# A helical minibinder against a Roadblock/LC7 family protein

Target, a Roadblock/LC7 family protein from the TACK group: MAILSVNDVQRLDAACVELSNEEKVRHVGGISELGRLVAGGFKKGVTPLLSDDKVRMVYMQMQLDFNMRQELDDILGPIDYITSRRTNQLIISVPIGENLVLITAEPDADDKKIIKKAEEIFDEITISTI

Starting design, a 64-residue minibinder: MRAFKRVAYLVFQLARKNGSDEESVEKIFEAASELAEENGLDPEEREKIAEFLYYALEVFLKLQ

Modelled complex:
């Protein structure tokens, strides 16, 4: 069964909300193995750049892209994070347990600072498969 | 089985390429079922793939 317990969802959600307080962060959400948002989301007060349906497509694409990159884990080791800086947005993916934490931020945000904070916050919770 | 993640990717691409035609939807589900079987997915994994495909098709329909 791939369904998270209520307590695990609450802990992941709280961690995502806490990280969203970092400067210039726009979104912190936990994405399931098939691309569904299970915790967190857009920071309160943020207007998404993309429509709701486009955001849902992005969740699927980001998780699937991450999964395909894991094909090299046998040789290169597990992925720590992926950072993608675009003209209009910084996007960071961090694997936490069986979920992918998708972080988006202003394009000039300090990705290393955000990643370090994410590691601190998410080390406090053990997010395993359900 | 590593095949689950590969099948999910392939099924997503099927939905992206073909998902706007109602007549194609049944054929897309048949193709996804064949991919799942060919890659050795168990019944639980096949159910997850079918649910994922349904969701993806609804999303792509709304993006039209």

## The site

The target presents a helical surface with a hydrophobic strip formed by Met57, Met60, Leu64 and Met68, joined by Leu34 from a loop. Charged target residues border it, among them Glu33, Arg36, Asp53, Arg56 and Glu71.

From helix 1 of the binder, Phe4 meets target Leu34, Tyr9 covers target Leu64 and Met68, and Phe12 lies across target Met60, Gln61 and Leu64. From helix 3, Phe52, Tyr55, Ala56 and Val59 gather around target Met60, while binder Phe60 and Leu63 reach target Met57.

All structures here are computed, and calculation rather than measurement decides whether a mutation strengthens binding, weakens it or leaves it alone. Mutations always refer to the binder. Each design is built from, and compared with, the best one so far, called the incumbent.

## Helices 1 and 3 along the hydrophobic strip

Design 1 carries p.Phe4Tyr, p.Arg6Gln, p.Tyr9Trp and p.Phe52Leu, and predicted binding is greatly reduced. In the incumbent, binder Phe52 spans target Leu34, Met60 and Leu64, whereas binder Arg6 only grazes target Glu71. Leucine may underfill the space at position 52, and tryptophan may be too broad for the place Tyr9 occupies. The mutant cannot be placed reliably on the target, so these are inferences from the old contacts.

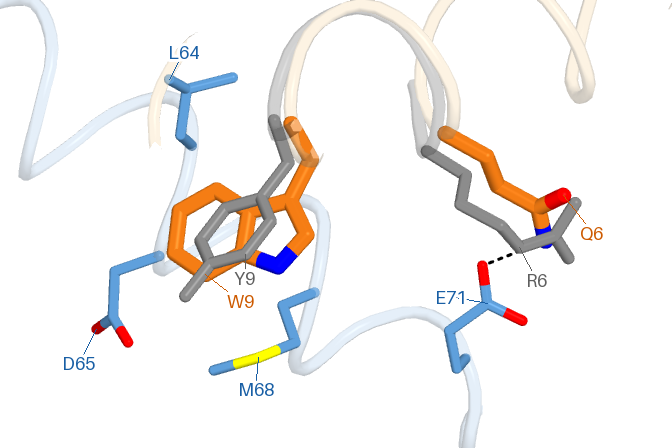
The sites of p.Tyr9Trp and p.Arg6Gln, with old side chains gray, new ones orange, and target Leu64, Asp65, Met68 and Glu71 blue. Each close-up shows one of several predicted models, with close polar atoms joined by dashes; a bond that most other predictions lack is treated as absent in the text.

Design 2, with p.Tyr9Glu, p.Tyr55His and p.Leu63Phe, is a much poorer predicted binder. Glutamate brings a charge to where a ring covered target Leu64 and Met68. Histidine offers less nonpolar surface than the tyrosine lying against target Arg36 and Met60. Either could be costly, though the new arrangement is too uncertain to show it.

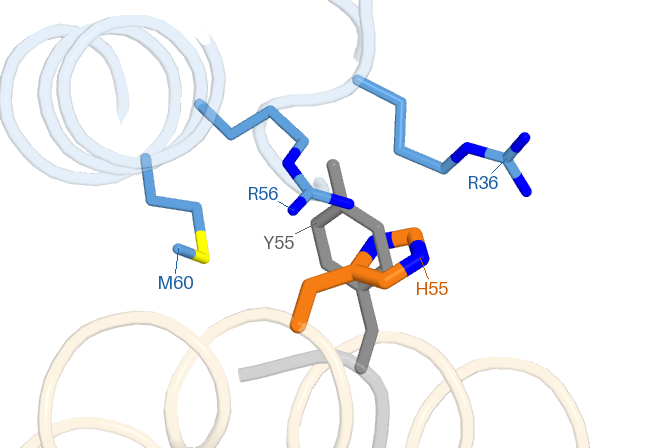
The p.Tyr55His mutation beside target Arg36, Arg56 and Met60.

Design 3 combines p.Phe52Met, p.Tyr55Glu and p.Lys62Met, and computed binding goes down sharply. On charge alone this is surprising: glutamate could pair with target Arg36, and replacing binder Lys62 removes a positive charge near target Arg56. No dependable binding geometry emerges, however. Losing both aromatic rings from around target Met60 may outweigh any electrostatic benefit.

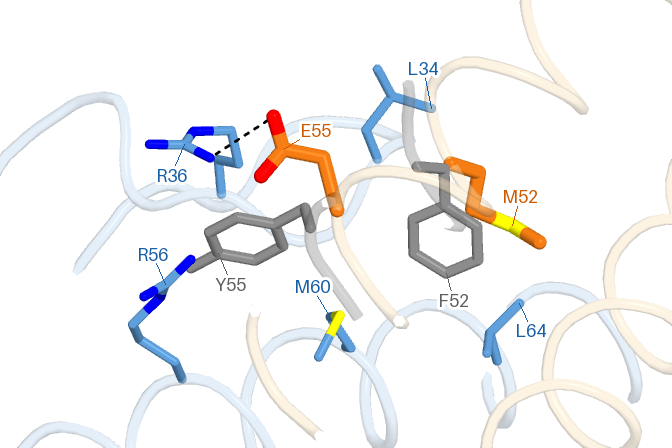
The p.Tyr55Glu and p.Phe52Met mutations with target Leu34, Arg36, Arg56, Met60 and Leu64.

With p.Phe4Asn, p.Phe60Trp and p.Lys62Asn, design 4 is a far poorer predicted binder. Small, polar asparagine is an unlikely substitute for the ring resting on target Leu34, and tryptophan may crowd target Met57. The model does not settle where this mutant sits, and the effects cannot be separated.

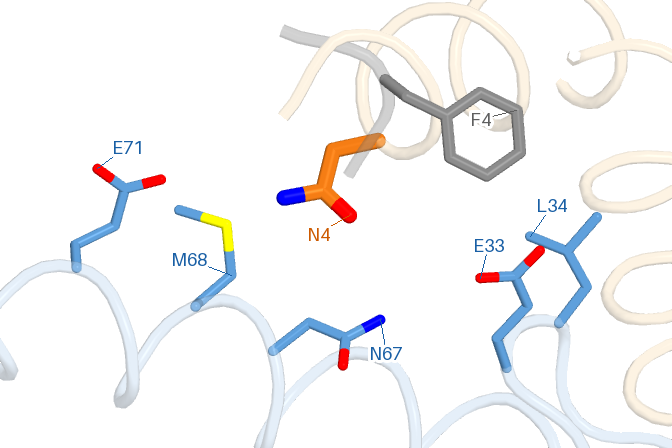
The p.Phe4Asn mutation, overlaid on the incumbent's pose, with target Glu33, Leu34, Asn67, Met68 and Glu71.

Design 5 introduces p.Phe4Val, p.Ala56Gly, p.Lys62Leu and p.Leu63Phe; predicted binding is strongly reduced. Its contacts are uncertain, but the old ones suggest causes. Valine has less reach toward target Leu34, and glycine removes a methyl group from against target Met60 while tending to loosen a helix. Phenylalanine may fit poorly where leucine lay along target Asp53, Lys54 and Met57.

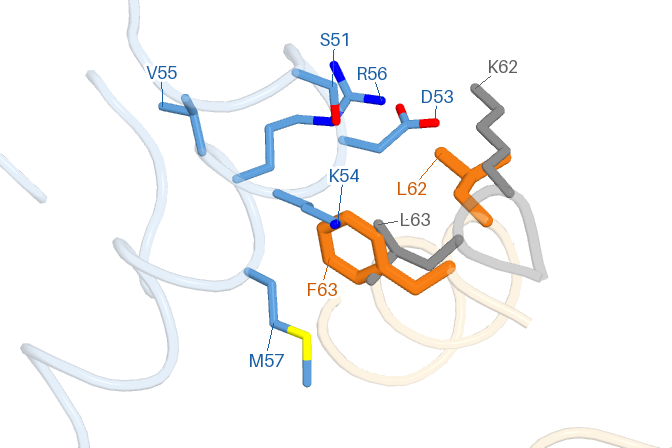
The p.Leu63Phe and p.Lys62Leu mutations near target Asp53, Lys54, Arg56 and Met57.

In design 6, p.Ala8Leu, p.Tyr9Arg and p.Leu63Gly come together, and computed binding goes down. Binder Ala8 only brushes target Leu34 and Leu64, so leucine might either fill a gap or crowd it; the predicted complex is too doubtful to tell. The loss plausibly reflects a charge facing target Leu64 and Met68, or the missing side chain beside target Met57.

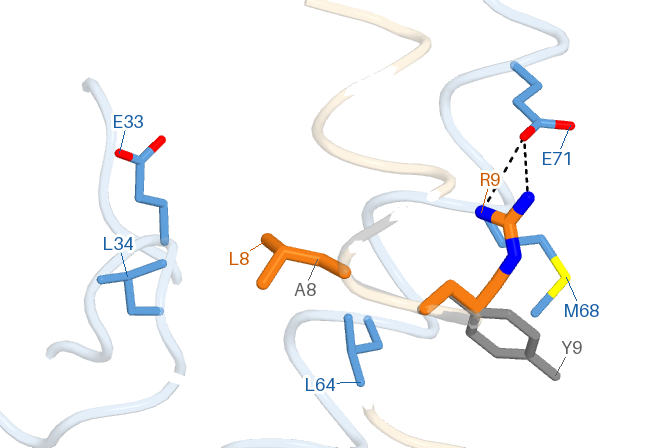
The p.Tyr9Arg and p.Ala8Leu mutations with target Glu33, Leu34, Leu64, Met68 and Glu71.

Design 7 pairs p.Tyr9Ile with p.Tyr55Gly and is a much poorer predicted binder, with no well-defined position on the target. Isoleucine is hydrophobic but lacks the flat face that tyrosine presents to target Leu64 and Met68. Glycine leaves nothing to cover target Arg36 and Met60, which could alone account for the loss.

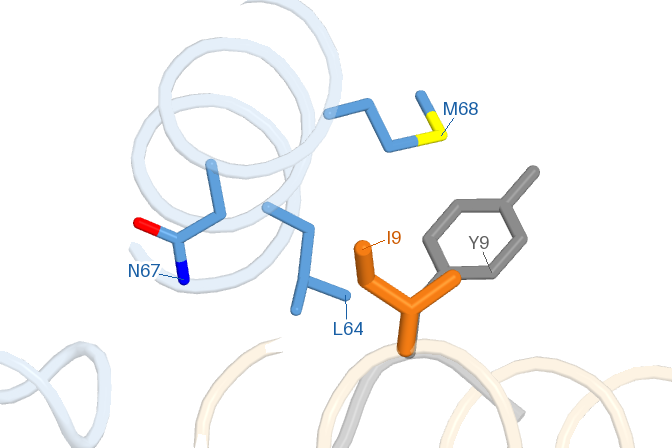
The p.Tyr9Ile mutation beside target Leu64, Asn67 and Met68.

Design 8 contains p.Arg2Met, p.Phe52Leu and p.Phe60Met, and predicted binding is reduced. Binder Arg2 has only a glancing contact with target Glu71, while both phenylalanines lie on the hydrophobic strip. Lost aromatic surface is a possible cause, although the new contacts cannot be trusted. The starting design remains the incumbent.

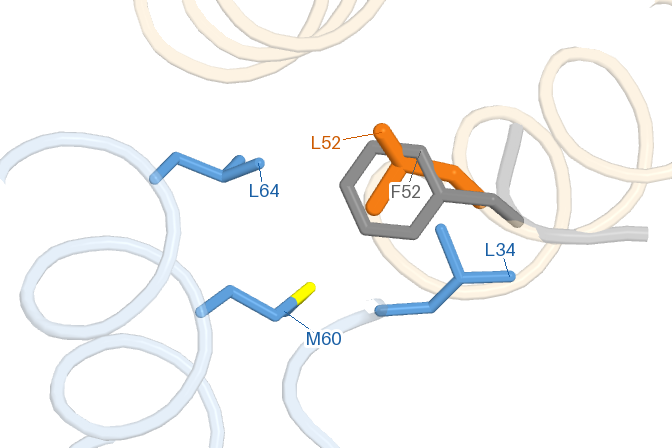
The p.Phe52Leu mutation among target Leu34, Met60 and Leu64.

## The strip and its charged borders

Design 9 carries p.Arg16Lys and p.Lys48Arg, and predicted binding is improved. Binder Lys48 only skimmed target Glu33 and Leu34; arginine forms a salt bridge with that glutamate and leans on target Met1. Binder Lys16 lightly meets target Gln61, where Arg16 had no lasting contact. Arginine's long reach and broad guanidinium group suit a carboxylate, but either mutation could supply the gain. Both are carried forward in the new incumbent.

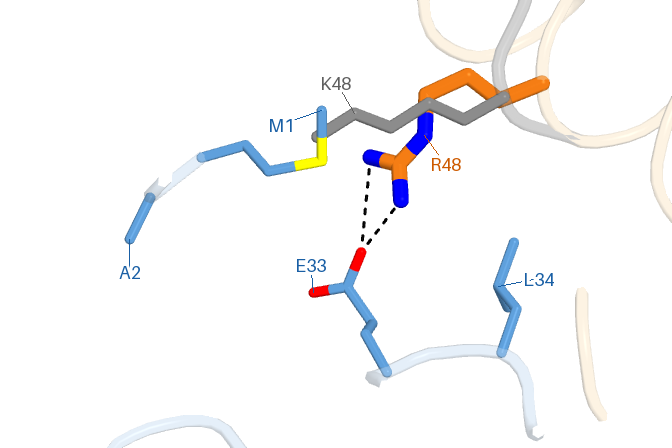
The p.Lys48Arg mutation with target Met1, Ala2, Glu33 and Leu34.

Design 10 adds p.Tyr55His, p.Lys62Tyr and p.Leu63Phe, and computed binding goes down steeply. Adjacent rings may be too bulky where lysine and leucine met target Asp53, and histidine may cover target Met60 less well than tyrosine. The placement is unreliable, but the histidine and phenylalanine also appear together in design 2, with a similar result.

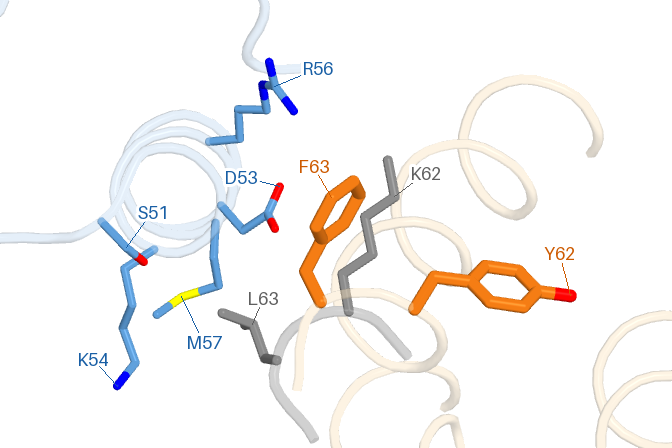
The p.Leu63Phe and p.Lys62Tyr mutations, overlaid on the incumbent's pose, with target Asp53, Lys54, Arg56 and Met57.

Design 11, with p.Arg2Met, p.Phe60Met and p.Leu63Ile, is a better predicted binder and becomes the incumbent. Binder Arg2, which in design 9 forms a salt bridge with target Asp74, gives way to a methionine lying against target Glu71. Binder Met60 keeps the contact with target Met57, and binder Ile63 retains target Asp53, Lys54 and Met57. The unmutated binder Phe12 now reaches target Met57 too, suggesting a closer fit around that side chain.

Both methionines also occur in design 8, which casts suspicion on p.Phe52Leu there. The comparison is imperfect, because binder positions 16, 48 and 63 differ as well.

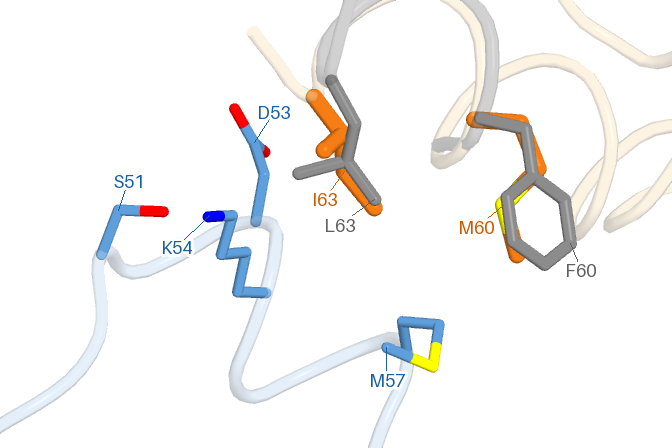
The p.Leu63Ile and p.Phe60Met mutations beside target Ser51, Asp53, Lys54 and Met57.

In design 12, the mutations are p.Phe12Tyr, p.Arg48Phe and p.Ile63Leu, and predicted binding is greatly reduced. Binder Phe12 sits among target Met57, Met60, Gln61 and Leu64, where an added hydroxyl might be buried without a partner. Phenylalanine at position 48 cannot pair with the charge of target Glu33. Leucine at 63 served earlier incumbents and is a less likely cause, though there is no credible new geometry to inspect.

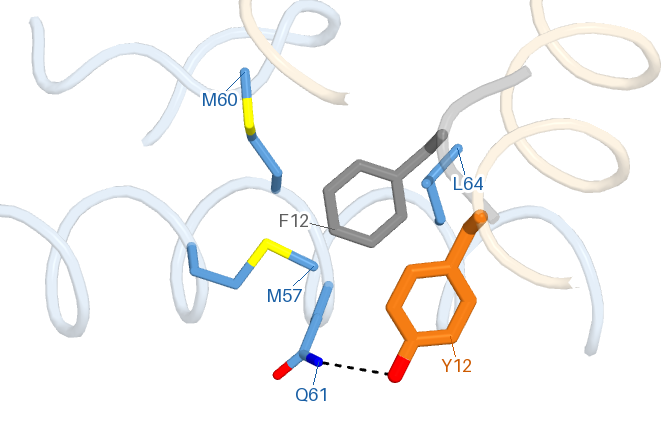
The p.Phe12Tyr mutation among target Met57, Met60, Gln61 and Leu64.

Design 13 combines p.Asp42Ser and p.Arg48Lys; predicted binding is essentially unchanged, and design 11 stays the incumbent. Binder position 42 lies in a loop and engages the target in neither form. Lysine at 48 keeps the contact with target Met1 but loses the salt bridge to target Glu33. That bridge therefore seems dispensable here, a reason for caution in crediting it with the gain in design 9.

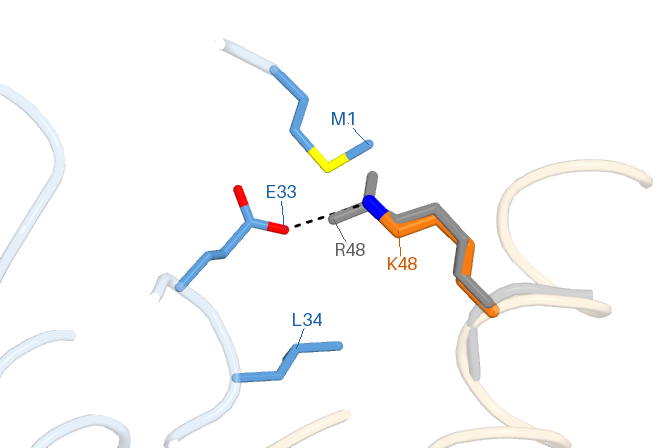
The p.Arg48Lys mutation with target Met1, Glu33 and Leu34.

## The scaffold behind the binding face

Design 14 introduces p.Met1Ser, p.Lys17Ala, p.Phe29Ile and p.Pro43Glu, and computed binding goes up. None of these positions holds a contact with the target before or after, so contacts do not explain the result. Alanine favors helices and glutamate suits a helix's first turn, so the binder's own fold may benefit. This design becomes the incumbent.

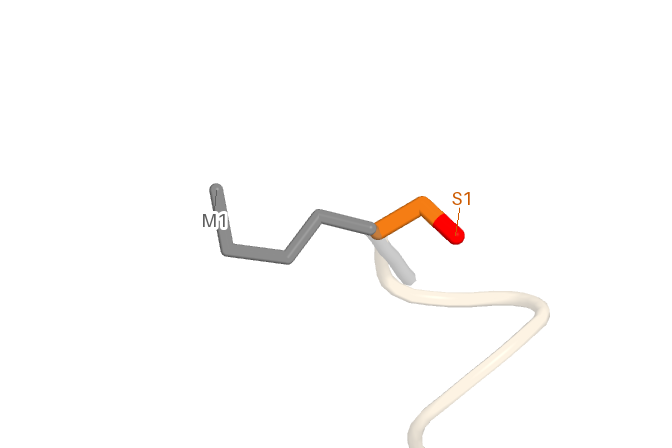
The p.Met1Ser mutation, with no target residue near enough to draw.

With p.Ser20Arg, p.Ala31Arg and p.Leu53Ala, design 15 is a better predicted binder and takes over as incumbent. Again, neither old nor new side chains consistently touch the target. Binder position 53 adjoins Phe52, so a smaller residue might adjust how helix 3 sits, and the arginines make the net charge more positive. Both explanations are conjecture.

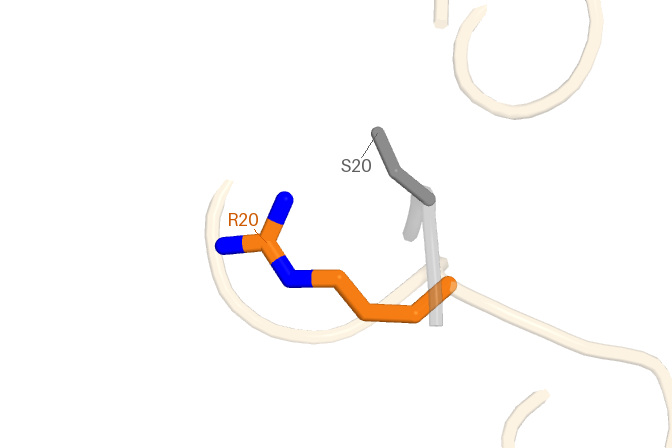
The p.Ser20Arg mutation, with no target residue within drawing range.

Design 16 carries p.Glu22Pro, p.Asp42Thr and p.Glu44Lys, and predicted binding is about the same. These positions lack persistent target contacts in both forms, which may be why even a proline and a charge reversal are tolerated. The mutations are not carried forward.

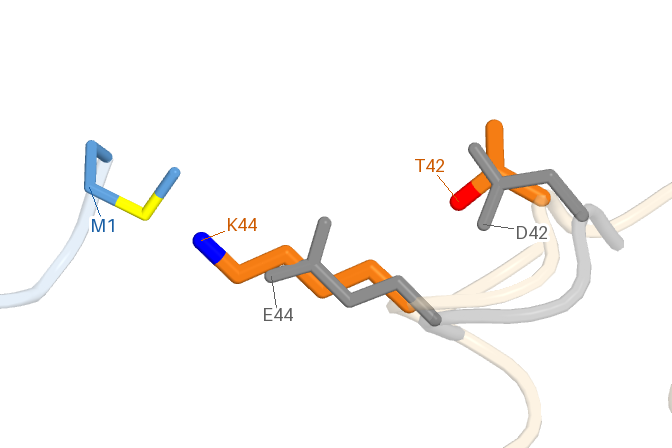
The p.Glu44Lys and p.Asp42Thr mutations with target Met1.

## The whole interface

Design 15 is the best overall and a far better predicted binder than the start. It accumulates the mutations of designs 9, 11, 14 and 15.

Its sequence: SMAFKRVAYLVFQLAKANGRDEESVEKIIERASELAEENGLDEEERERIAEFAYYALEVMLKIQ

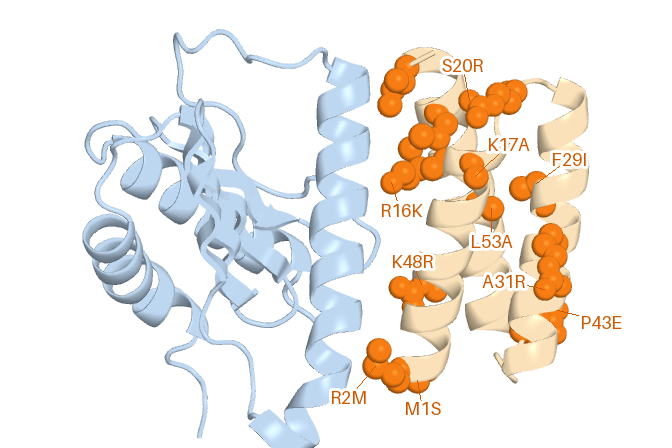
The final complex, with the target pale blue, the binder pale orange, and side chains that differ from the start as orange spheres.

The predictions favor broad aromatic cover for target Leu34, Met57, Met60, Leu64 and Met68, supplied by binder Phe4, Tyr9, Phe12, Phe52 and Tyr55. Every design that alters one of these rings is a poorer predicted binder, although none is altered alone. Around target Met57, the favored binder set is nonaromatic and hydrophobic: Val59, Met60 and Ile63.

At the border, binder Met2 rests against target Glu71, and binder Lys5 lies along target Asn67 and hydrogen-bonds to target Gln70. Position 48, near target Glu33, accepts arginine or lysine. Binder Lys62 stays beside target Asp53 despite the nearby target Arg56; every design replacing it fares much worse, always with other interface mutations present.

The predictions argue against combinations that put charged, small polar or glycine residues over the hydrophobic strip, or extra aromatic bulk at the end of helix 3. They favor keeping the aromatic core intact while varying its edges and the scaffold behind it, where computed binding can rise even though the mutated residues make no lasting contact with the target.